# Reviewing a minibinder for a streptococcal transcobalamin-like domain

The binder covered a surface of strands and neighbouring loops on a Streptococcus transcobalamin-like C-terminal domain-containing protein. All structures and binding outcomes here came from computer prediction, and none from experiment.

Target sequence: MKKMLKPVILASSLFLLAACAKDDANKKPEADEVKVTVSVKPEGEKADKKEVIVDQDDSVLEALDEAFDVEDDNGFVTEIEGHKQDPAKNLYWMYKVNGKMANKGAEENIVKDGDKIEFYQEVSN

Starting design, a 66-residue minibinder: SFYVSEEYRREIIRILEKFYSPQVVVQFRNPRMINRFANYLIEKRGEKLYDEDVKDAFDEFVEELQ

Predicted structure:
């Protein structure tokens, strides 16, 4: 039987709770975090935009999923906030970072502090 | 600029699928975007489609739009 230091563990738990309470109220990123803007524009609807704080090595996909309700198939985004792709209409989710197309999938593209990430549905003409 | 055939655009997409995730390649379901890239590719590398030329031209194309 290990002698449990329950009073010490409880004191450590109380210390951790106090530290967490201090950090939860702020939008300012810690040193290993970044802040990004994620916007989502379903076909025929206005864009919805959120700022999120994520880890400095998180992907675009992880930032999207932090901000919105996302479904993916092996990193290919298929649904955001209940808005599904529709292959019969050639309607898919696409994305840009800072107004530019990317040559990496959302799951491979690592965010940078201040990134403006835009997901949008588009029907091919 | 000029318009390339549907068969030519499909071949470019087939080559890109070898190197890039579906999330990247889906951007070229827009015929205007793939035609713009095809014009860039032909100007820089010529009409013959080689895998390495298409890959390198696409990385350049993305970088120049930044």
């Amino acid at each position: 039987m290990k002698k449990m230091l329950k009073p010490v563990i409880l004191a450590s738990s109380l210390f951790l709770l106090a530290a967490c309470a201090k950090d939860d109220a702020n939008k300012k990123p810690e040193a290993d975090e970044v802040k990004v803007t994620v916007s989502v524009k379903p076909e025929g609807e206005k864009a919805d935009k959120k700022e999120v704080i994520v880890d400095q090595d998180d992907s675009v996909l992880e930032a999207l999923d932090e901000a919105f309700d996302v479904e993916d198939d092996n990193g290919f985004v298929t649904e955001i906030e209940g808005h599904k792709q529709d292959p019969a209409k050639n309607l898919y989710w696409m994305y840009k970072v800072n107004g530019k197309m990317a040559n990496k999938g959302a799951e491979e593209n690592i965010v940078k502090d201040g990134d403006k990430i835009e997901f949008y549905q588009e029907v091919s003409n | 600029s000029f318009y390339v055939s549907e068969e030519y655009r499909r071949e470019i997409i087939r080559i890109l699928e070898k190197f890039y995730s579906p999330q990247v390649v889906v951007q070229f379901r827009n015929p205007r975007m793939i035609n713009r890239f095809a014009n860039y590719l032909i100007e820089k590398r010529g009409e013959k489609l080689y895998d390495e030329d298409v890959k390198d031209a696409f990385d350049e194309f993305v970088e120049e739009l930044q």

The target's strands presented Phe76, Tyr92 and Tyr95, beside a loop running from Lys100 to Gly105. The binder's second helix lay across both regions, and its fourth helix met the loop. Each candidate was compared with the reference, the best design up to that point.

## R29L

The R29L candidate was predicted to bind the target worse. Arg29, in the binder's second helix, had hydrogen-bonded to the target's Asn90, rested against Tyr92 and bonded through its own backbone to Ser124. Leucine offered no polar side-chain group, but the candidate had no reliable pose, so the cause remained open.

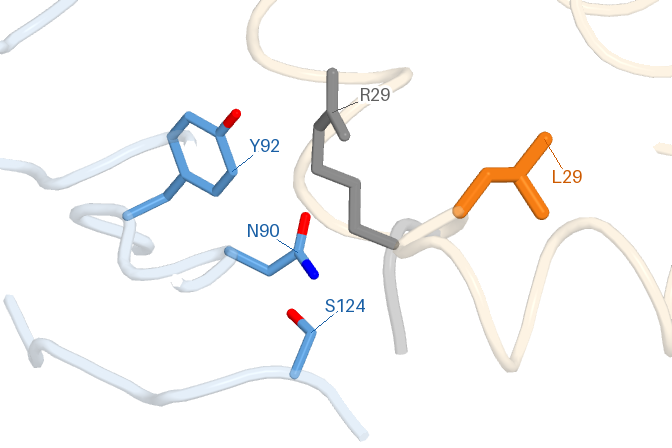
R29L near Asn90, Tyr92 and Ser124, with the old side chain gray, the new one orange and target residues blue. The close-ups each come from a single predicted structure, whose polar contacts are dashed; only those that persist from model to model count as bonds in the text.

## P22N

With P22N, the modelled grip on the target loosened. Pro22, early in the second helix, had lain against the target's Phe76, and the asparagine variant could not be placed with confidence. Proline rings often stack well on aromatic faces, a fit that a flexible, polar amide probably could not reproduce.

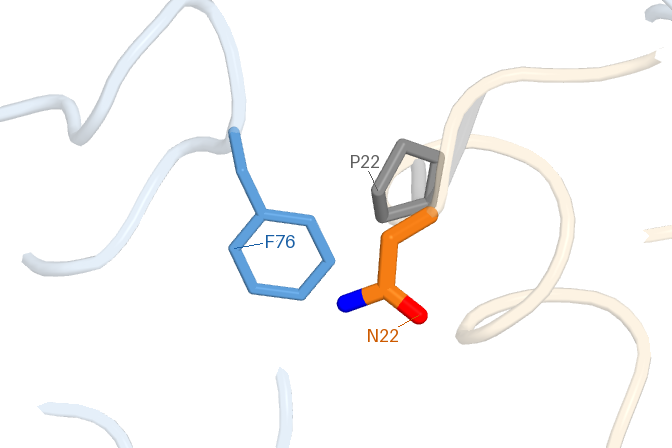
P22N beside Phe76, with the variant laid onto the earlier design's pose.

## V24I

Variant V24I behaved in the prediction as a compromised binder. Val24, in the second helix, had nestled against Asn103 and Lys104 of the target loop. Isoleucine added only one carbon, yet the pose became uncertain, suggesting little spare room there.

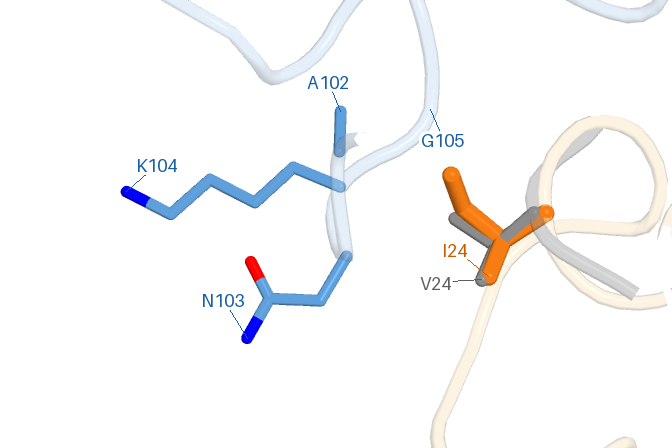
V24I beside the target loop from Ala102 to Gly105.

## R32K

It seemed that R32K left predicted affinity where it was. Neither arginine nor lysine at this third-helix position kept a steady contact with the target, and the positive charge was preserved. The reference was retained.

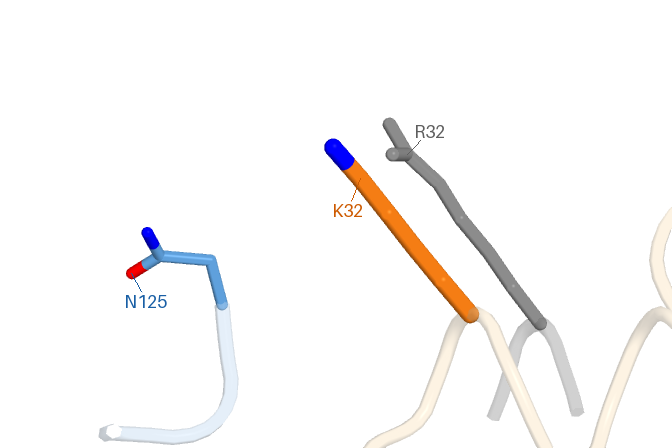
R32K near the target's Asn125.

## Y20W

The Y20W candidate came out as a poorer predicted binder. Tyr20, in the loop before the second helix, had leaned on the target's Asn103. Tryptophan gave no dependable pose, perhaps because its larger ring system did not fit the space tyrosine occupied.

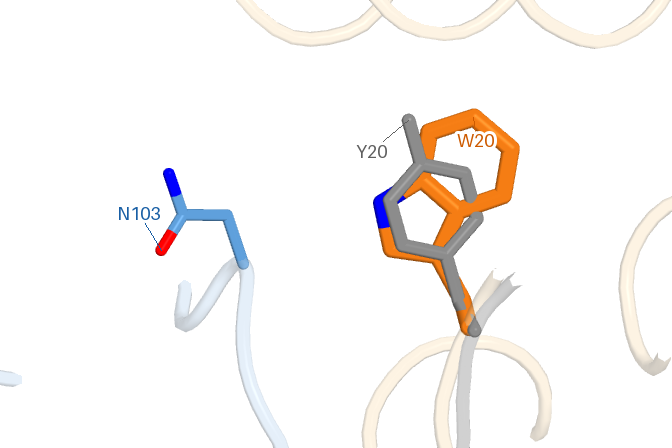
Y20W next to the target's Asn103.

## R29E

Under R29E, the computed grip neither tightened nor loosened. Glu29 gave up arginine's contacts with the target's Asn90 and Tyr92 and only grazed Ser124. Elsewhere, the binder's Gln27 gained a hydrogen bond to the Tyr95 backbone and its Asn30 met Asn125, while its Met33 and Val62 left the target's Met101.

These shifts may have offset one another. Arginine was evidently dispensable, but the change was not kept.

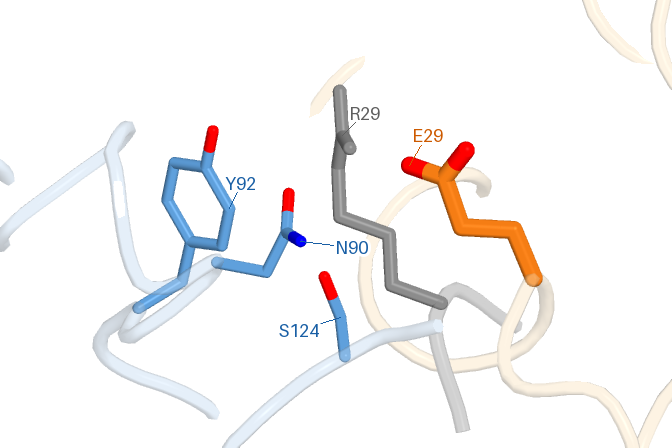
R29E among the target's Asn90, Tyr92 and Ser124.

## Q23E

Variant Q23E was modelled as a weaker binder. Gln23, in the second helix, had fitted against the target's Phe76, Tyr95 and Gly105 and hydrogen-bonded to the backbone of Val77 and Trp93. Glutamate produced no trustworthy pose. It has nearly the same shape, so the likely problem was trading an amide that can donate hydrogen bonds for a charged group that only accepts them.

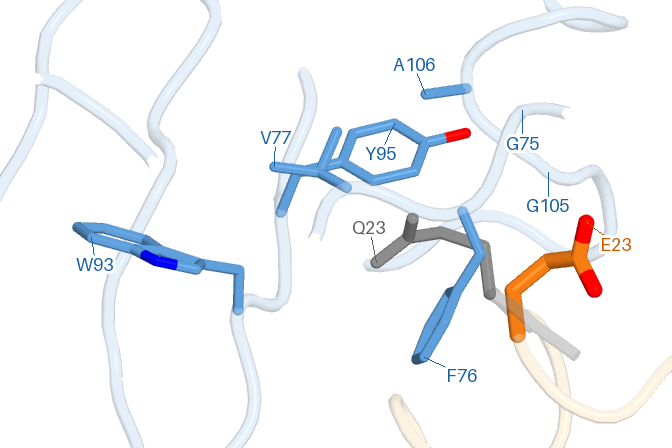
Q23E with the target's Phe76, Val77, Trp93, Tyr95 and Gly105.

## F58L

F58L appeared to leave predicted affinity higher. Phe58, in the fourth helix, had pressed on the target's Asn103, whereas Leu58 made no lasting target contact. The binder's Tyr20 and Asp59 also lost their contacts with Asn103, and its Glu63 gained a salt bridge to the target's Lys100.

The smaller side chain may have let the helix settle differently against the loop, making the benefit indirect. This candidate became the reference.

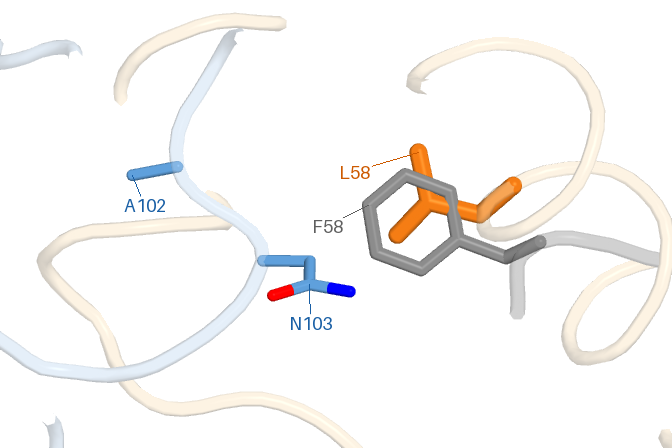
F58L near the target's Ala102 and Asn103.

## Q23N

The Q23N candidate was predicted to bind far worse. In the new reference, Gln23 still touched the target's Phe76 and Tyr95 and bonded to the backbone of Val77 and Trp93. Asparagine kept the amide on a shorter arm and yielded no convincing pose. Taken with Q23E, this suggested that the site needed both glutamine's chemistry and its reach.

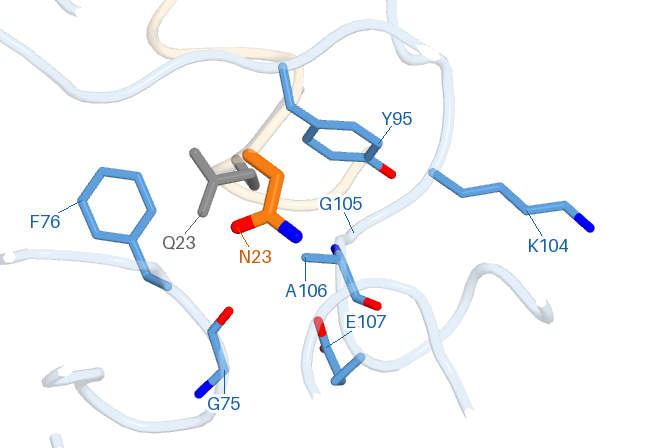
Q23N near Phe76, Tyr95 and Gly105, with the variant laid onto the earlier design's pose.

## E63D

The predicted grip was about the same after E63D. Aspartate at this fourth-helix position preserved glutamate's salt bridge to the target's Lys100, and the binder's Pro31 picked up a contact with Asn125. The flexible lysine could presumably accommodate either length of acid. Glu63 stayed in the reference.

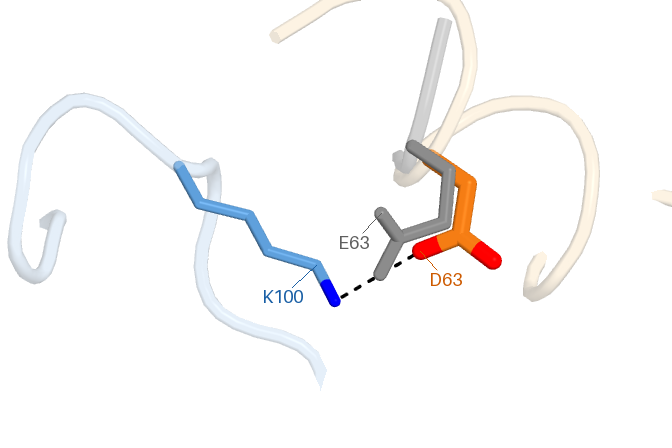
E63D facing the target's Lys100.

## V24Q

Variant V24Q behaved as a severely compromised binder in the model. Valine's contacts with the target's Asn103 and Lys104 gave way to an unresolved pose. Glutamine is polar and isoleucine is not, but both are larger than valine, so crowding against the loop was the simplest shared explanation.

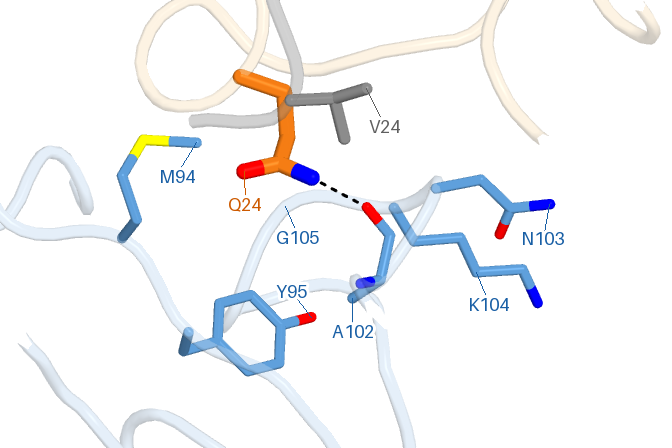
V24Q with the target's Met94, Tyr95 and Ala102 to Gly105.

## V26W

It seemed that V26W left expected affinity much lower. Val26, in the second helix, had sat against the target's Phe76 and Tyr92. No credible pose emerged with tryptophan, whose bulk probably kept the helix from seating on these aromatic side chains.

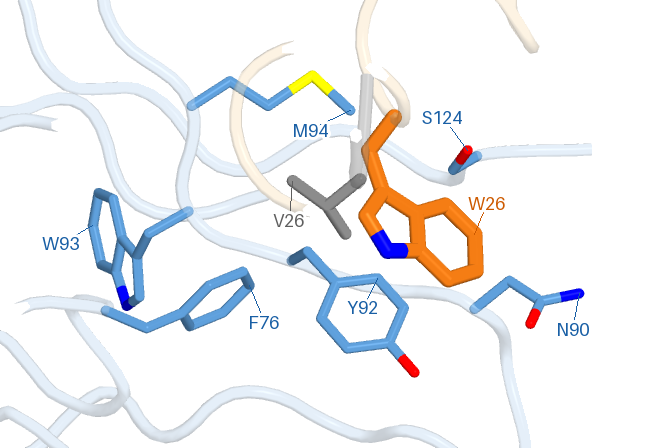
V26W with the target's Phe76, Tyr92 and neighbouring residues.

## R29L with F58L in place

On this background, the R29L candidate was predicted to bind far better. Arg29 had been left with only a hydrogen bond from its backbone to the target's Asn90. Leu29 lay against Tyr92 and bonded through its backbone to Ser124. The binder's Pro31 and Leu65 gained contacts with Asn125 and Met101 respectively, while its Ser21 lost a hydrogen bond to the Gly105 backbone.

The same change had hurt the starting design, and F58L was the only sequence difference. Once arginine's side chain was no longer engaging the target, a nonpolar partner for Tyr92 may have been worth more. This candidate became the reference.

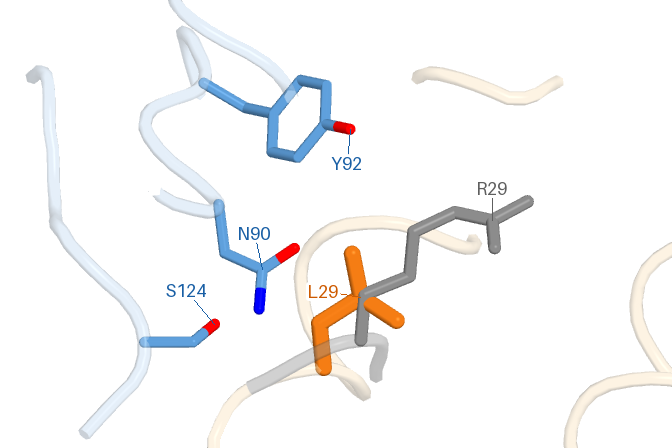
R29L in the F58L design, near Asn90, Tyr92 and Ser124.

## F28W

With F28W, the computed grip loosened sharply. Phe28, in the second helix, had been in contact with the target's Met101, a natural pairing of aromatic ring and methionine. Tryptophan left the placement in doubt. It remained aromatic, so its size or shape was the likelier obstacle.

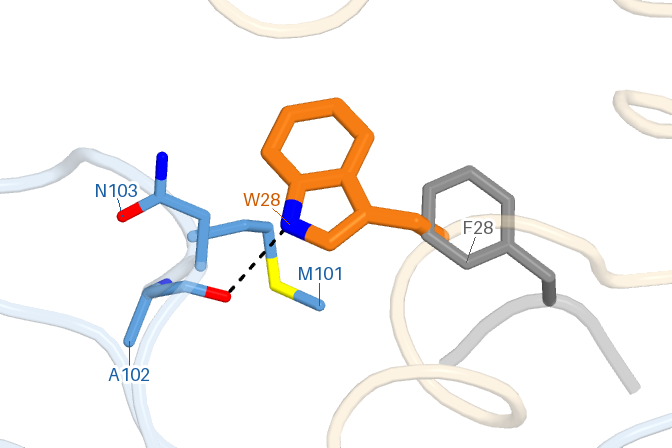
F28W beside the target's Met101, Ala102 and Asn103.

## L65Q

Variant L65Q was modelled as equivalent to the reference. Leu65, in the binder's tail, had touched the target's Met101, and Gln65 held no regular contact. The binder's Phe61 met Met101 instead, which may have compensated. The change was not carried forward.

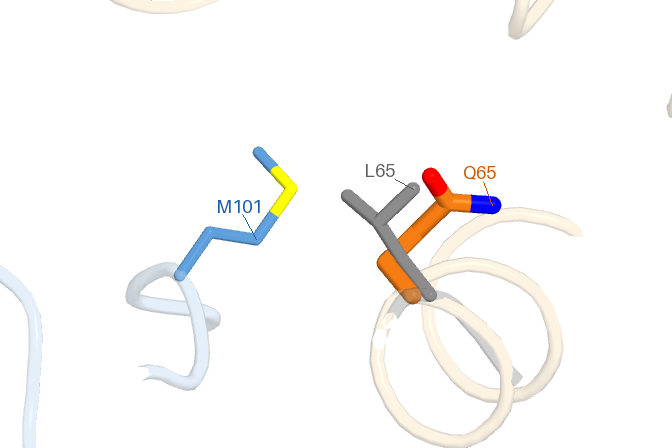
L65Q near the target's Met101.

## Y20L

Y20L appeared to leave predicted affinity far lower. Tyr20 only brushed the target's Asn103 in the reference, yet the leucine variant had no reliable pose. So faint a contact did not explain the loss. Since tryptophan had also fared poorly, tyrosine may have helped shape the binder's own loop.

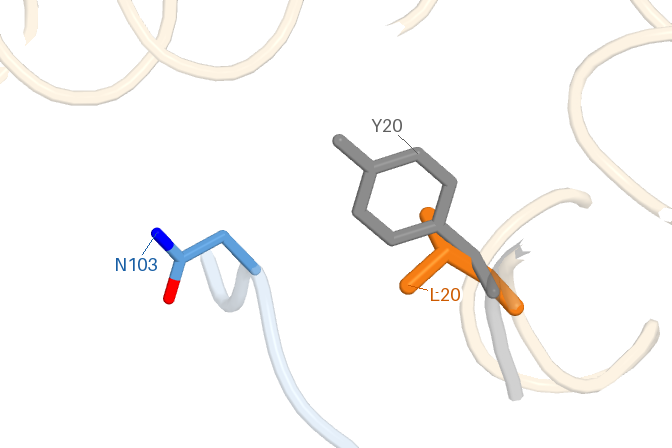
Y20L near Asn103, with the variant laid onto the earlier design's pose.

## The resulting design

The best design overall combined F58L and R29L. It was predicted to bind far better than the start, and its interface was modelled with confidence.

Final sequence: SFYVSEEYRREIIRILEKFYSPQVVVQFLNPRMINRFANYLIEKRGEKLYDEDVKDALDEFVEELQ

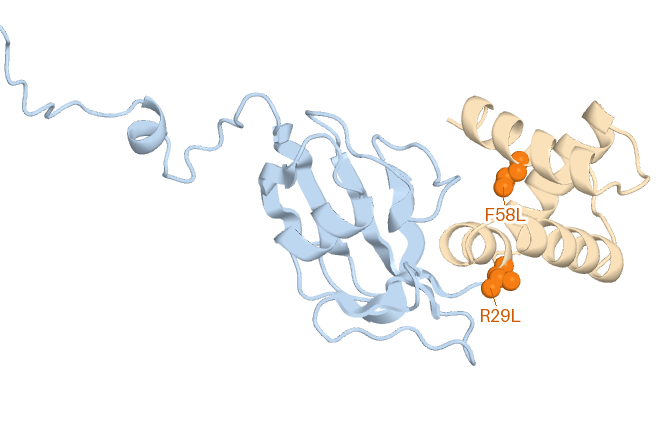
The whole final complex, with the target pale blue, the binder pale orange and the changed side chains as orange spheres.

## What the predictions favored on this target

The predictions favored a closely fitted second helix. On the binder, that meant proline at 22 against the target's Phe76, glutamine at 23 reaching the backbone of Val77 and Trp93, and compact valines at 24 and 26 against the loop and the aromatic strand residues respectively. Phenylalanine at 28 suited Met101. Leucine at 29 suited Tyr92, but only with leucine at 58.

Around that core, an acid of either length at binder position 63 paired with the target's Lys100, and positions 32 and 65 tolerated the changes tried. The binder's Gln27, Asn30, Pro31, Met33 and Val62 also made contacts but were never varied.

The predictions argued against extra bulk at binder positions 24, 26 and 28, against charging or shortening Gln23, and against replacing Pro22 or Tyr20, however little that tyrosine touched the target.